Q: The target is a bacterial BrnT family toxin: MRVDELIWDDWNEQHIAEHNVTPDEVEEACQTKPIQARRTRDDKYAVFGTTDSGRYLTVILSSRGRNSYYVVTARDMDVRERATYRKAGK

The starting antibody Fv, with its heavy (HC) and light (LC) chains each numbered sequentially, is: VH: QVQLQQSGAELVKPGASVKLSCTPSGFTTKSILLQWVKQRPEQGLEWIGRIFPVYGSIKYDPKFQGKATITADTSSNTAYLQLSSLTSEDTAVYYCASRVFDIEELKIKSYWGQGTTVTVSS VL: DIEMTQSPSSLGVSVGEKVTMSCKSSQNLYHDFRNIQVLAWYQQKPGQSPKLLIYWASNRESGVPDRFTGTGSGTDFTLTISSVKAEDLAVYYCQQHSGNHVTFGAGTKLELK

The two are predicted to dock like this:
């Protein structure tokens, strides 16, 4: 999976702010290489990444095609997600 | 009680600058979207721009770029609107308005300040 | 830029009449990732701040009477007042909030005959 562009609007920016997540933190988490991602439903993906400050995020994306994605939501990883993510990064 | 409290009326001379404030109170969320809206006497509503005070993300209507500067104090979520190089066309009521998502009711809520009258006269 | 066109600009009515007013957008206001119409209706009474009536084209905000109904989708939207009361005399604005930009319509003024 490759993320070339994230699509932002006031709706998704306001939504992630409820989780104390900024668009910059989402951009950082989605640029971590290699990308760790799982498909959750048709055209949706869970991306697991780390911000520059070391925060572990789960980002839900909806595909727009051509590696462009609408940010559906973003939040801190739960304990199970973080354990899986750190193991996969070995 | 949720409120948007705006600063008081301003009487200013052409060519000056003015800085208006909007302070939210009683909000239970930090994800406040604050907007500035201009209304000239007996005219419609003109959107100036908006800010997310929590991290300072700002957007302007192109019509107001160079005229208006929106800032915020992230500790209080107070937003400011600065208007520069004032002319008689800047005489208006300036509203701040908020859109918030009510997590418990899954609804949008909207709040408006009382408005701040700016009068530009020589 | 998205343009919002309201009609009529003013409307004379009697108490108890049914009223409709139109709002047309230059672009489709459907947000396919959130499944909403990003269209709102505001009421502004003389000397007061605007008040939200309808969000997402058809949802009433809390405390808005049932006589106010928003309908429409895409580019064509309607606000209906089923039986006008004297307290409904105001200017009504439609508003789009697509992306990160807001546009208001020019307003429809509701007046008593």
């Amino acid at each position: 999976m490759r993320v070339d562009e994230l699509i932002w609007d006031d709706w998704n920016e306001q939504h992630i702010a409820e989780h104390n997540v900024t668009p910059d933190e989402v951009e950082e988490a989605c640029q971590t290489k290699p990308i760790q991602a799982r498909r959750t439903r048709d055209d949706k993906y869970a991306v697991f990444g780390t911000t520059d400050s070391g925060r572990y995020l789960t980002v839900i994306l909806s595909s727009r095609g051509r590696n462009s994605y609408y940010v559906v939501t973003a939040r801190d990883m739960d304990v199970r997600e973080r354990a899986t993510y750190r193991k996969a990064g070995k | 009680q949720v409120q948007l409290q705006q600063s008081g009326a301003e009487l200013v001379k052409p060519g000056a600058s003015v800085k208006l404030s909007c302070t939210p109170s009683g909000f239970t969320t930090k994800s406040i979207l604050l907007q500035w809206v201009k209304q000239r006497p007996e005219q419609g509503l003109e959107w100036i721009g908006r800010i997310f005070p929590v991290y300072g993300s700002i957007k302007y209507d192109p019509k107001f770029q160079g005229k208006a500067t929106i800032t915020a104090d992230t500790s209080s979520n107070t937003a400011y609107l600065q208007l520069s190089s004032l002319t008689s066309e800047d005489t208006a009521v300036y509203y701040c308005a908020s859109r918030v998502f009510d997590i418990e009711e899954l609804k949008i809520k909207s709040y408006w300040g009382q408005g701040t009258t700016v009068t530009v006269s020589s | 830029d998205i343009e919002m066109t309201q009609s009529p600009s003013s409307l004379g009515v009697s108490v108890g009449e049914k009223v409709t007013m139109s709002c047309k957008s230059s672009q489709n206001l459907y947000h396919d990732f959130r499944n909403i119409q990003v269209l709102a209706w505001y009421q502004q009474k003389p000397g007061q701040s605007p008040k939200l009536l309808i969000y997402w084209a058809s949802n009433r905000e809390s405390g808005v009477p049932d006589r106010f109904t928003g309908t429409g989708s895409g580019t064509d939207f309607t606000l209906t007042i089923s039986s006008v009361k004297a307290e409904d005399l105001a200017v009504y604005y439609c508003q789009q909030h697509s992306g990160n930009h807001v546009t208001f319509g020019a307003g429809t003024k509701l007046e008593l005959k």

A: All structures and binding changes here are a model's predictions, not experimental observations.

Q: Judge the mutant combining LC F33L and LC V38L: does binding drop?

A: Yes, predicted binding drops sharply. In the starting design, LC F33 rests against target S62, R64 and Y70, and LC V38 against target W11. The mutant cannot be placed reliably on the target, so its contacts are unknown and neither substitution can be singled out. The starting design remains the current lead.

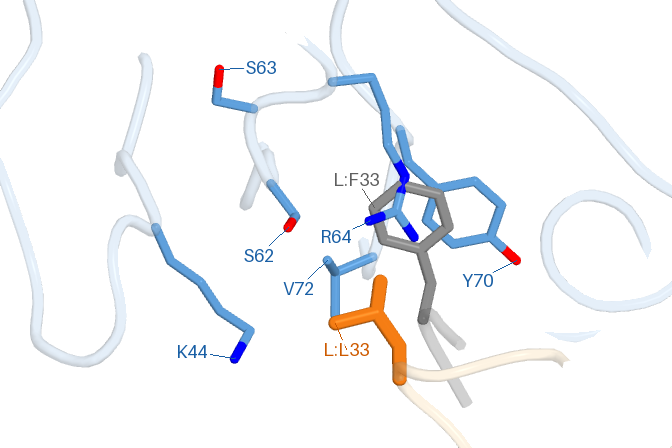
LC F33L, with the old side chain gray, the new one orange, and target residues including S62, R64 and Y70 blue. Dashes in these pictures mark polar contacts in a single prediction; the text counts only contacts that most of the models share.

Q: Does HC Y55L hold the target more tightly?

A: Seemingly not; its predicted grip stays similar. This CDR-H2 tyrosine hydrogen-bonds to target E13 and leans on T22 and P23, whereas leucine only lies against E13. The tyrosine's contacts appear dispensable, but the current lead is unchanged.

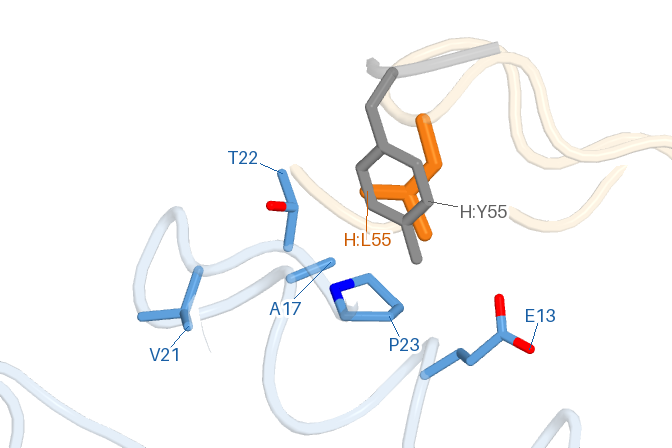
HC Y55L with target E13, T22 and P23.

Q: If LC R34F were made, would binding suffer?

A: No, predicted binding improves, and this becomes the current lead. The CDR-L1 arginine sits against target W11 and hydrogen-bonds to Y70; phenylalanine only grazes them. Elsewhere, HC F101 now meets target W11, HC I103 meets H15, and LC F33 reaches K44. The benefit may come from the surrounding interface settling more closely.

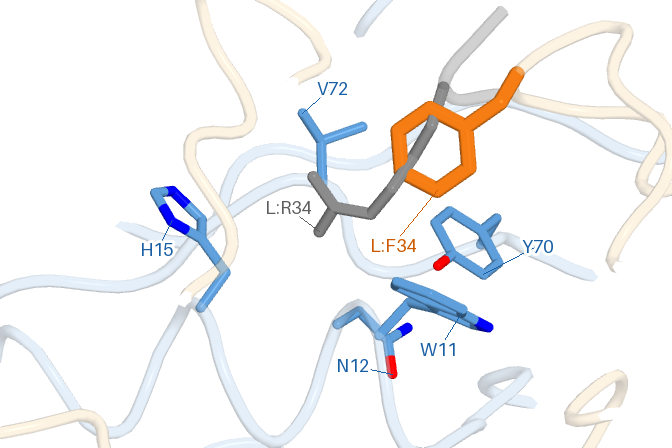
LC R34F with target W11 and Y70.

Q: Do HC S31R and HC F101I together reduce the hold?

A: Yes, the modelled hold is greatly reduced. Serine in CDR-H1 hydrogen-bonds with target Q14 and fits against A17 and E18. Arginine keeps A17 but trades the others for a hydrogen bond to N20. In CDR-H3, isoleucine keeps phenylalanine's contact with target W11 and adds Q14, while HC I108 loses W11 and HC T29 loses its bond to E18. The bulky arginine may disturb the fit, but either substitution could be responsible. Neither is kept.

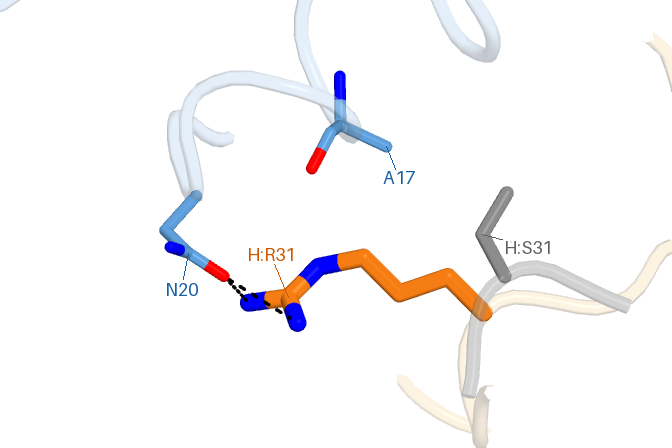
HC S31R with target A17 and N20, the old binder overlaid on the new pose.

Q: Should I expect LC F33L alone to boost binding?

A: No, expect a decline. Phenylalanine spans target K44, S62, R64, Y70 and V72, and leucine no longer reaches K44 or V72. A broad ring probably covers this stretch of sheet better, so it stays.

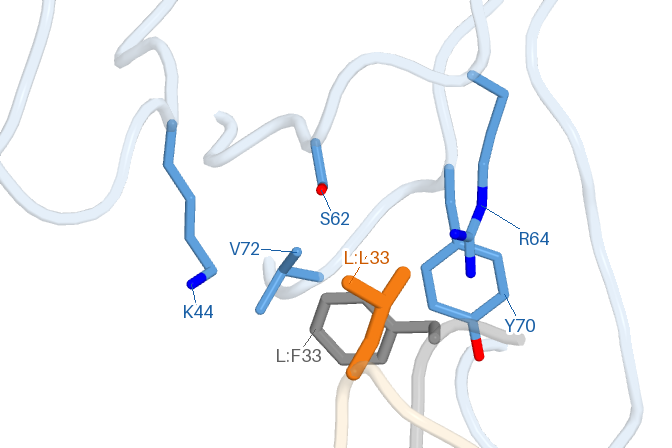
LC F33L with target K44, S62, R64, Y70 and V72.

Q: Does LC H31L bind more tightly or more loosely than the current lead?

A: Far more loosely, by prediction. Histidine hydrogen-bonds to target D9 and lies against Y70; leucine touches W11 instead. Its nonpolar side chain cannot partner the aspartate, which likely contributes to the loss. Histidine stays.

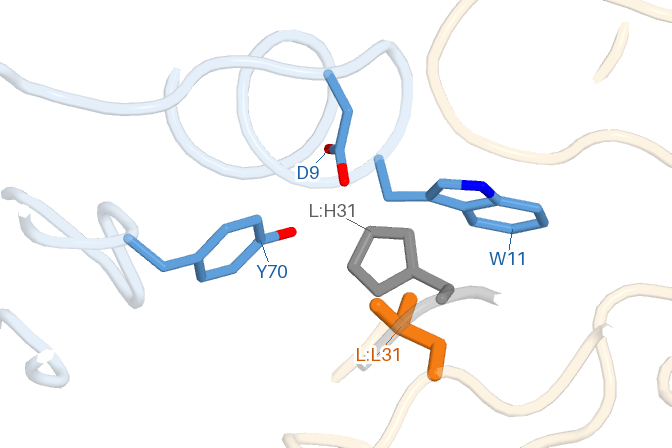
LC H31L with target D9, W11 and Y70.

Q: Judge LC S98L: does binding drop?

A: No, predicted binding climbs, and the mutant becomes the current lead. This CDR-L3 serine has no lasting contact with the target, and leucine merely brushes target D9 and W11. Such faint contacts do not explain the gain.

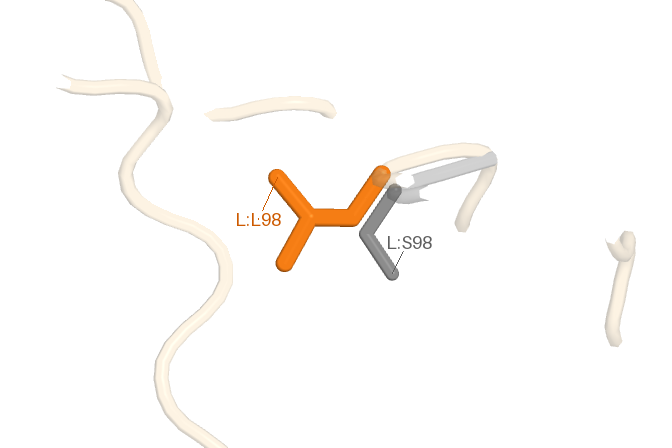
LC S98L, with no target residue near enough to draw.

Q: Does HC E104D grip the target more tightly?

A: Seemingly not; the computed grip is similar. Neither acidic side chain engages the target consistently from this CDR-H3 position, though LC D32 stops resting on target R64. The substitution is not kept.

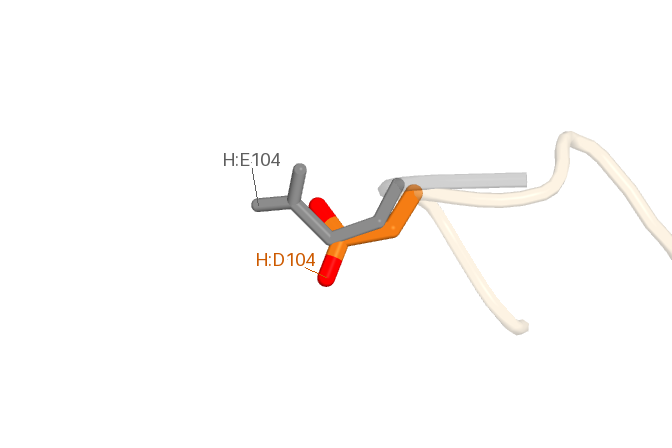
HC E104D, with no target residue within drawing range.

Q: If HC R99L and LC Y30L were made together, would binding suffer?

A: No, predicted binding improves, and both join the current lead. The CDR-H3 arginine's side chain hydrogen-bonds to target Q14 and the backbone of D10. Leucine gives up those bonds but still lies against W11 and keeps the bond from its own backbone to Q14. LC H97 also gains packing against target W11. LC position 30 has no stable contact before or after. A nonpolar neighbor may suit the tryptophan, but the credit cannot be divided between the substitutions.

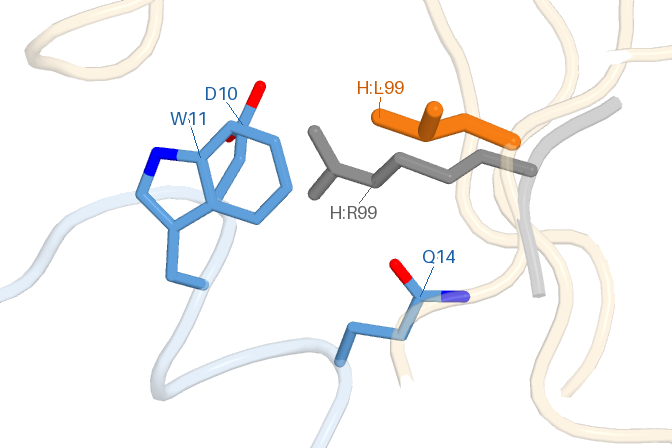
HC R99L with target D10, W11 and Q14.

Q: Does pairing HC F101I with LC D32E reduce the hold?

A: Yes, the predicted hold weakens greatly, and both are set aside. Isoleucine again touches target Q14 as well as W11. The CDR-L1 aspartate forms a salt bridge with target R64, which glutamate loses despite having the same charge. Its extra length may misplace the carboxylate, though this mutant cannot separate the two effects.

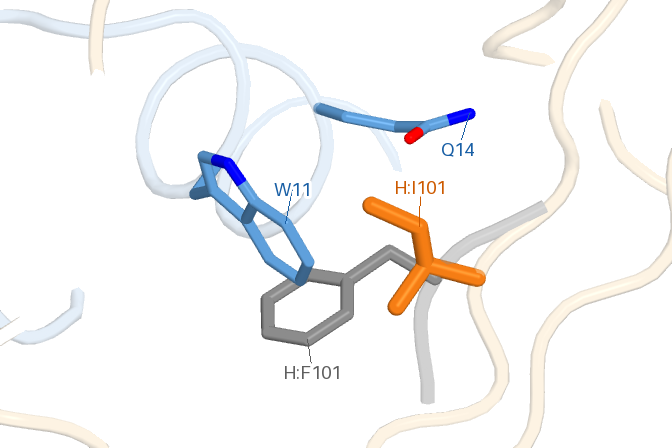
HC F101I with target W11 and Q14.

Q: Should I expect LC F33D to boost binding?

A: No, a decline is expected. Aspartate keeps contact with target Y70, hydrogen-bonds to S62 and forms a salt bridge with R64. However, it loses K44 and V72, and LC D32 loses its own bridge to R64, so the ion pair merely moves. As with leucine, reduced coverage is a plausible cost. Phenylalanine stays.

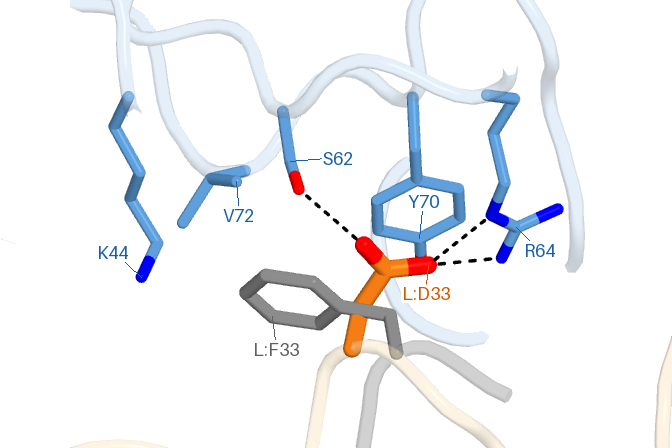
LC F33D with target K44, S62, R64, Y70 and V72.

Q: Does HC E104D, on the updated current lead, bind more tightly or more loosely?

A: Neither; it is predicted to bind about as well. Again, neither residue makes a lasting target contact, so length seems to matter little. Glutamate stays.

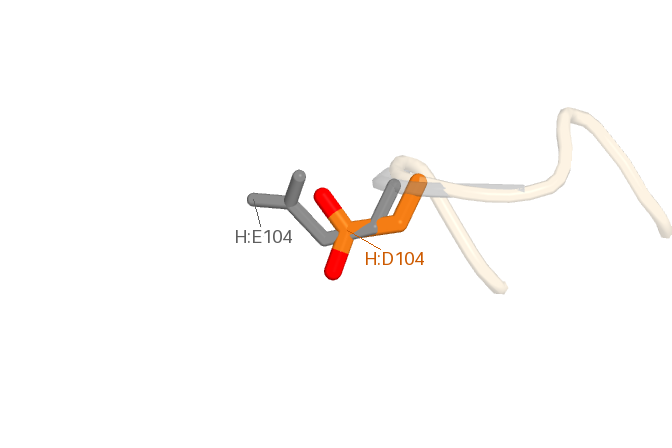
HC E104D, with no target residue close enough to show.

Q: Judge HC F101I by itself: does binding drop?

A: Yes, predicted binding drops, so it is not kept. Isoleucine retains target W11 and adds both packing and a backbone hydrogen bond with Q14. The contacts alone do not account for the loss; a flat ring may simply suit the tryptophan better. The steeper fall when LC D32E accompanies it suggests that substitution has its own cost.

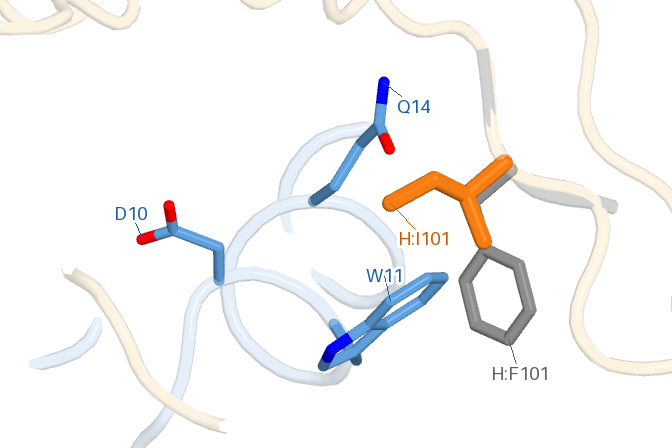
HC F101I with target D10, W11 and Q14.

Q: Does HC D102S hold on more tightly?

A: Seemingly not; its modelled grip is about the same. Neither residue holds a target contact from this CDR-H3 position. HC E104 comes close to the similarly charged target E18, without evident net cost. The current lead stands.

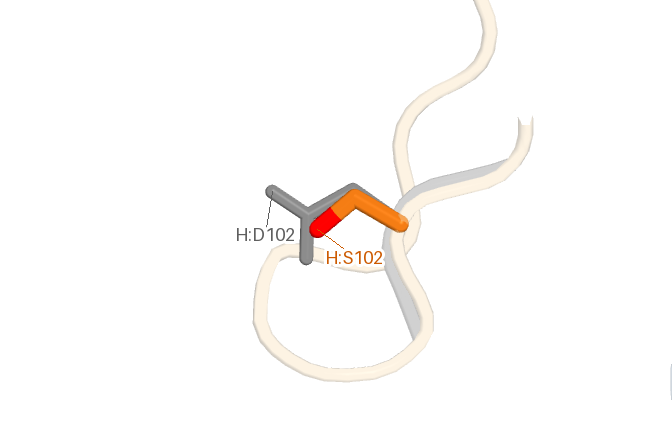
HC D102S, with no target residue near enough to appear.

Q: If LC N100S were made, would binding suffer?

A: No, predicted binding holds steady. The CDR-L3 asparagine skims target D10, while serine hydrogen-bonds to it. That aspartate already has partners in HC R50, LC H97 and LC G99, so another may add little. Asparagine stays.

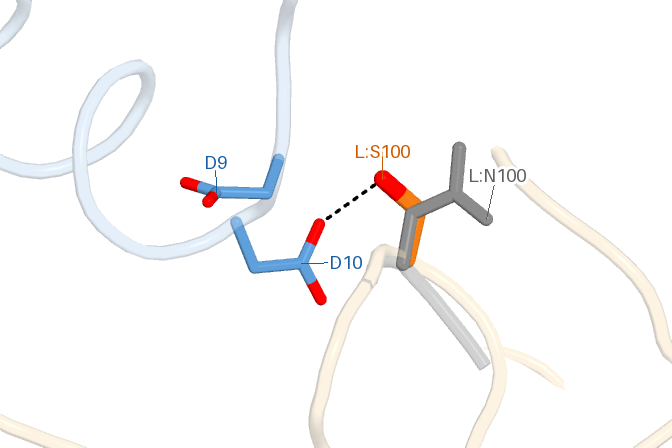
LC N100S with target D9 and D10.

Q: Does LC F34S reduce the hold?

A: Yes, the predicted hold falls steeply, and phenylalanine stays. In the current lead its ring rests on target Y70, whereas serine makes no lasting contact. LC W56 also loses target W11 and HC L33 loses D10, and new hydrogen bonds from CDR-H1 to E18 do not compensate. With arginine workable and phenylalanine better, this position seems to need bulk.

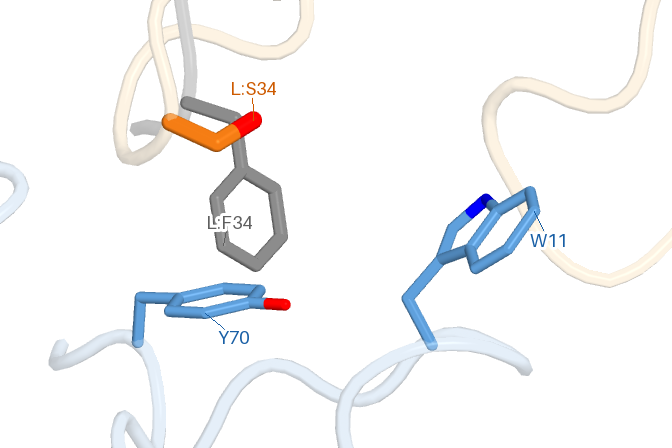
LC F34S with target W11 and Y70.

Q: Which design comes out best?

A: The one carrying HC R99L, LC Y30L, LC R34F and LC S98L. It has a confidently modelled interface and is predicted to bind far better than the starting design: VH: QVQLQQSGAELVKPGASVKLSCTPSGFTTKSILLQWVKQRPEQGLEWIGRIFPVYGSIKYDPKFQGKATITADTSSNTAYLQLSSLTSEDTAVYYCASLVFDIEELKIKSYWGQGTTVTVSS VL: DIEMTQSPSSLGVSVGEKVTMSCKSSQNLLHDFFNIQVLAWYQQKPGQSPKLLIYWASNRESGVPDRFTGTGSGTDFTLTISSVKAEDLAVYYCQQHLGNHVTFGAGTKLELK

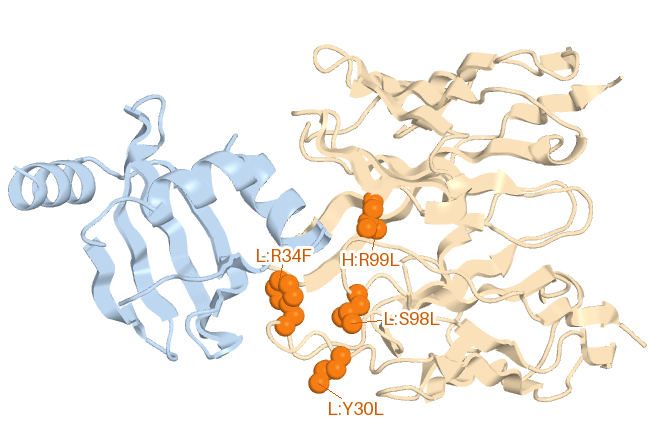
The whole final complex, with the target pale blue, the binder pale orange, and side chains that differ from the start as orange spheres.

Q: What does this target want from a binder?

A: The predictions favor nonpolar side chains around target W11, supplied by HC L99, F101 and I108 and LC V38 and W56, with a ring preferred at HC 101. They favor phenylalanines at LC 33, across target K44, S62, Y70 and V72, and at LC 34, beside Y70. Leucine is preferred to serine at LC 98, for unclear reasons.

Polar partners complete the modelled interface. LC H31 bonds to target D9 and Y70, LC D32 pairs with R64, and the small HC S31 sits by Q14. HC R50 bridges to target D10 and E13, and LC H97 bonds to D10, although neither is varied here.

The predictions argue against shrinking those rings or making LC 31 nonpolar and, less certainly, against lengthening LC D32 or enlarging HC S31. The substitutions tried at HC 55, 102 and 104 and LC 100 make little difference, and an added hydrogen bond or salt bridge does not by itself improve predicted binding.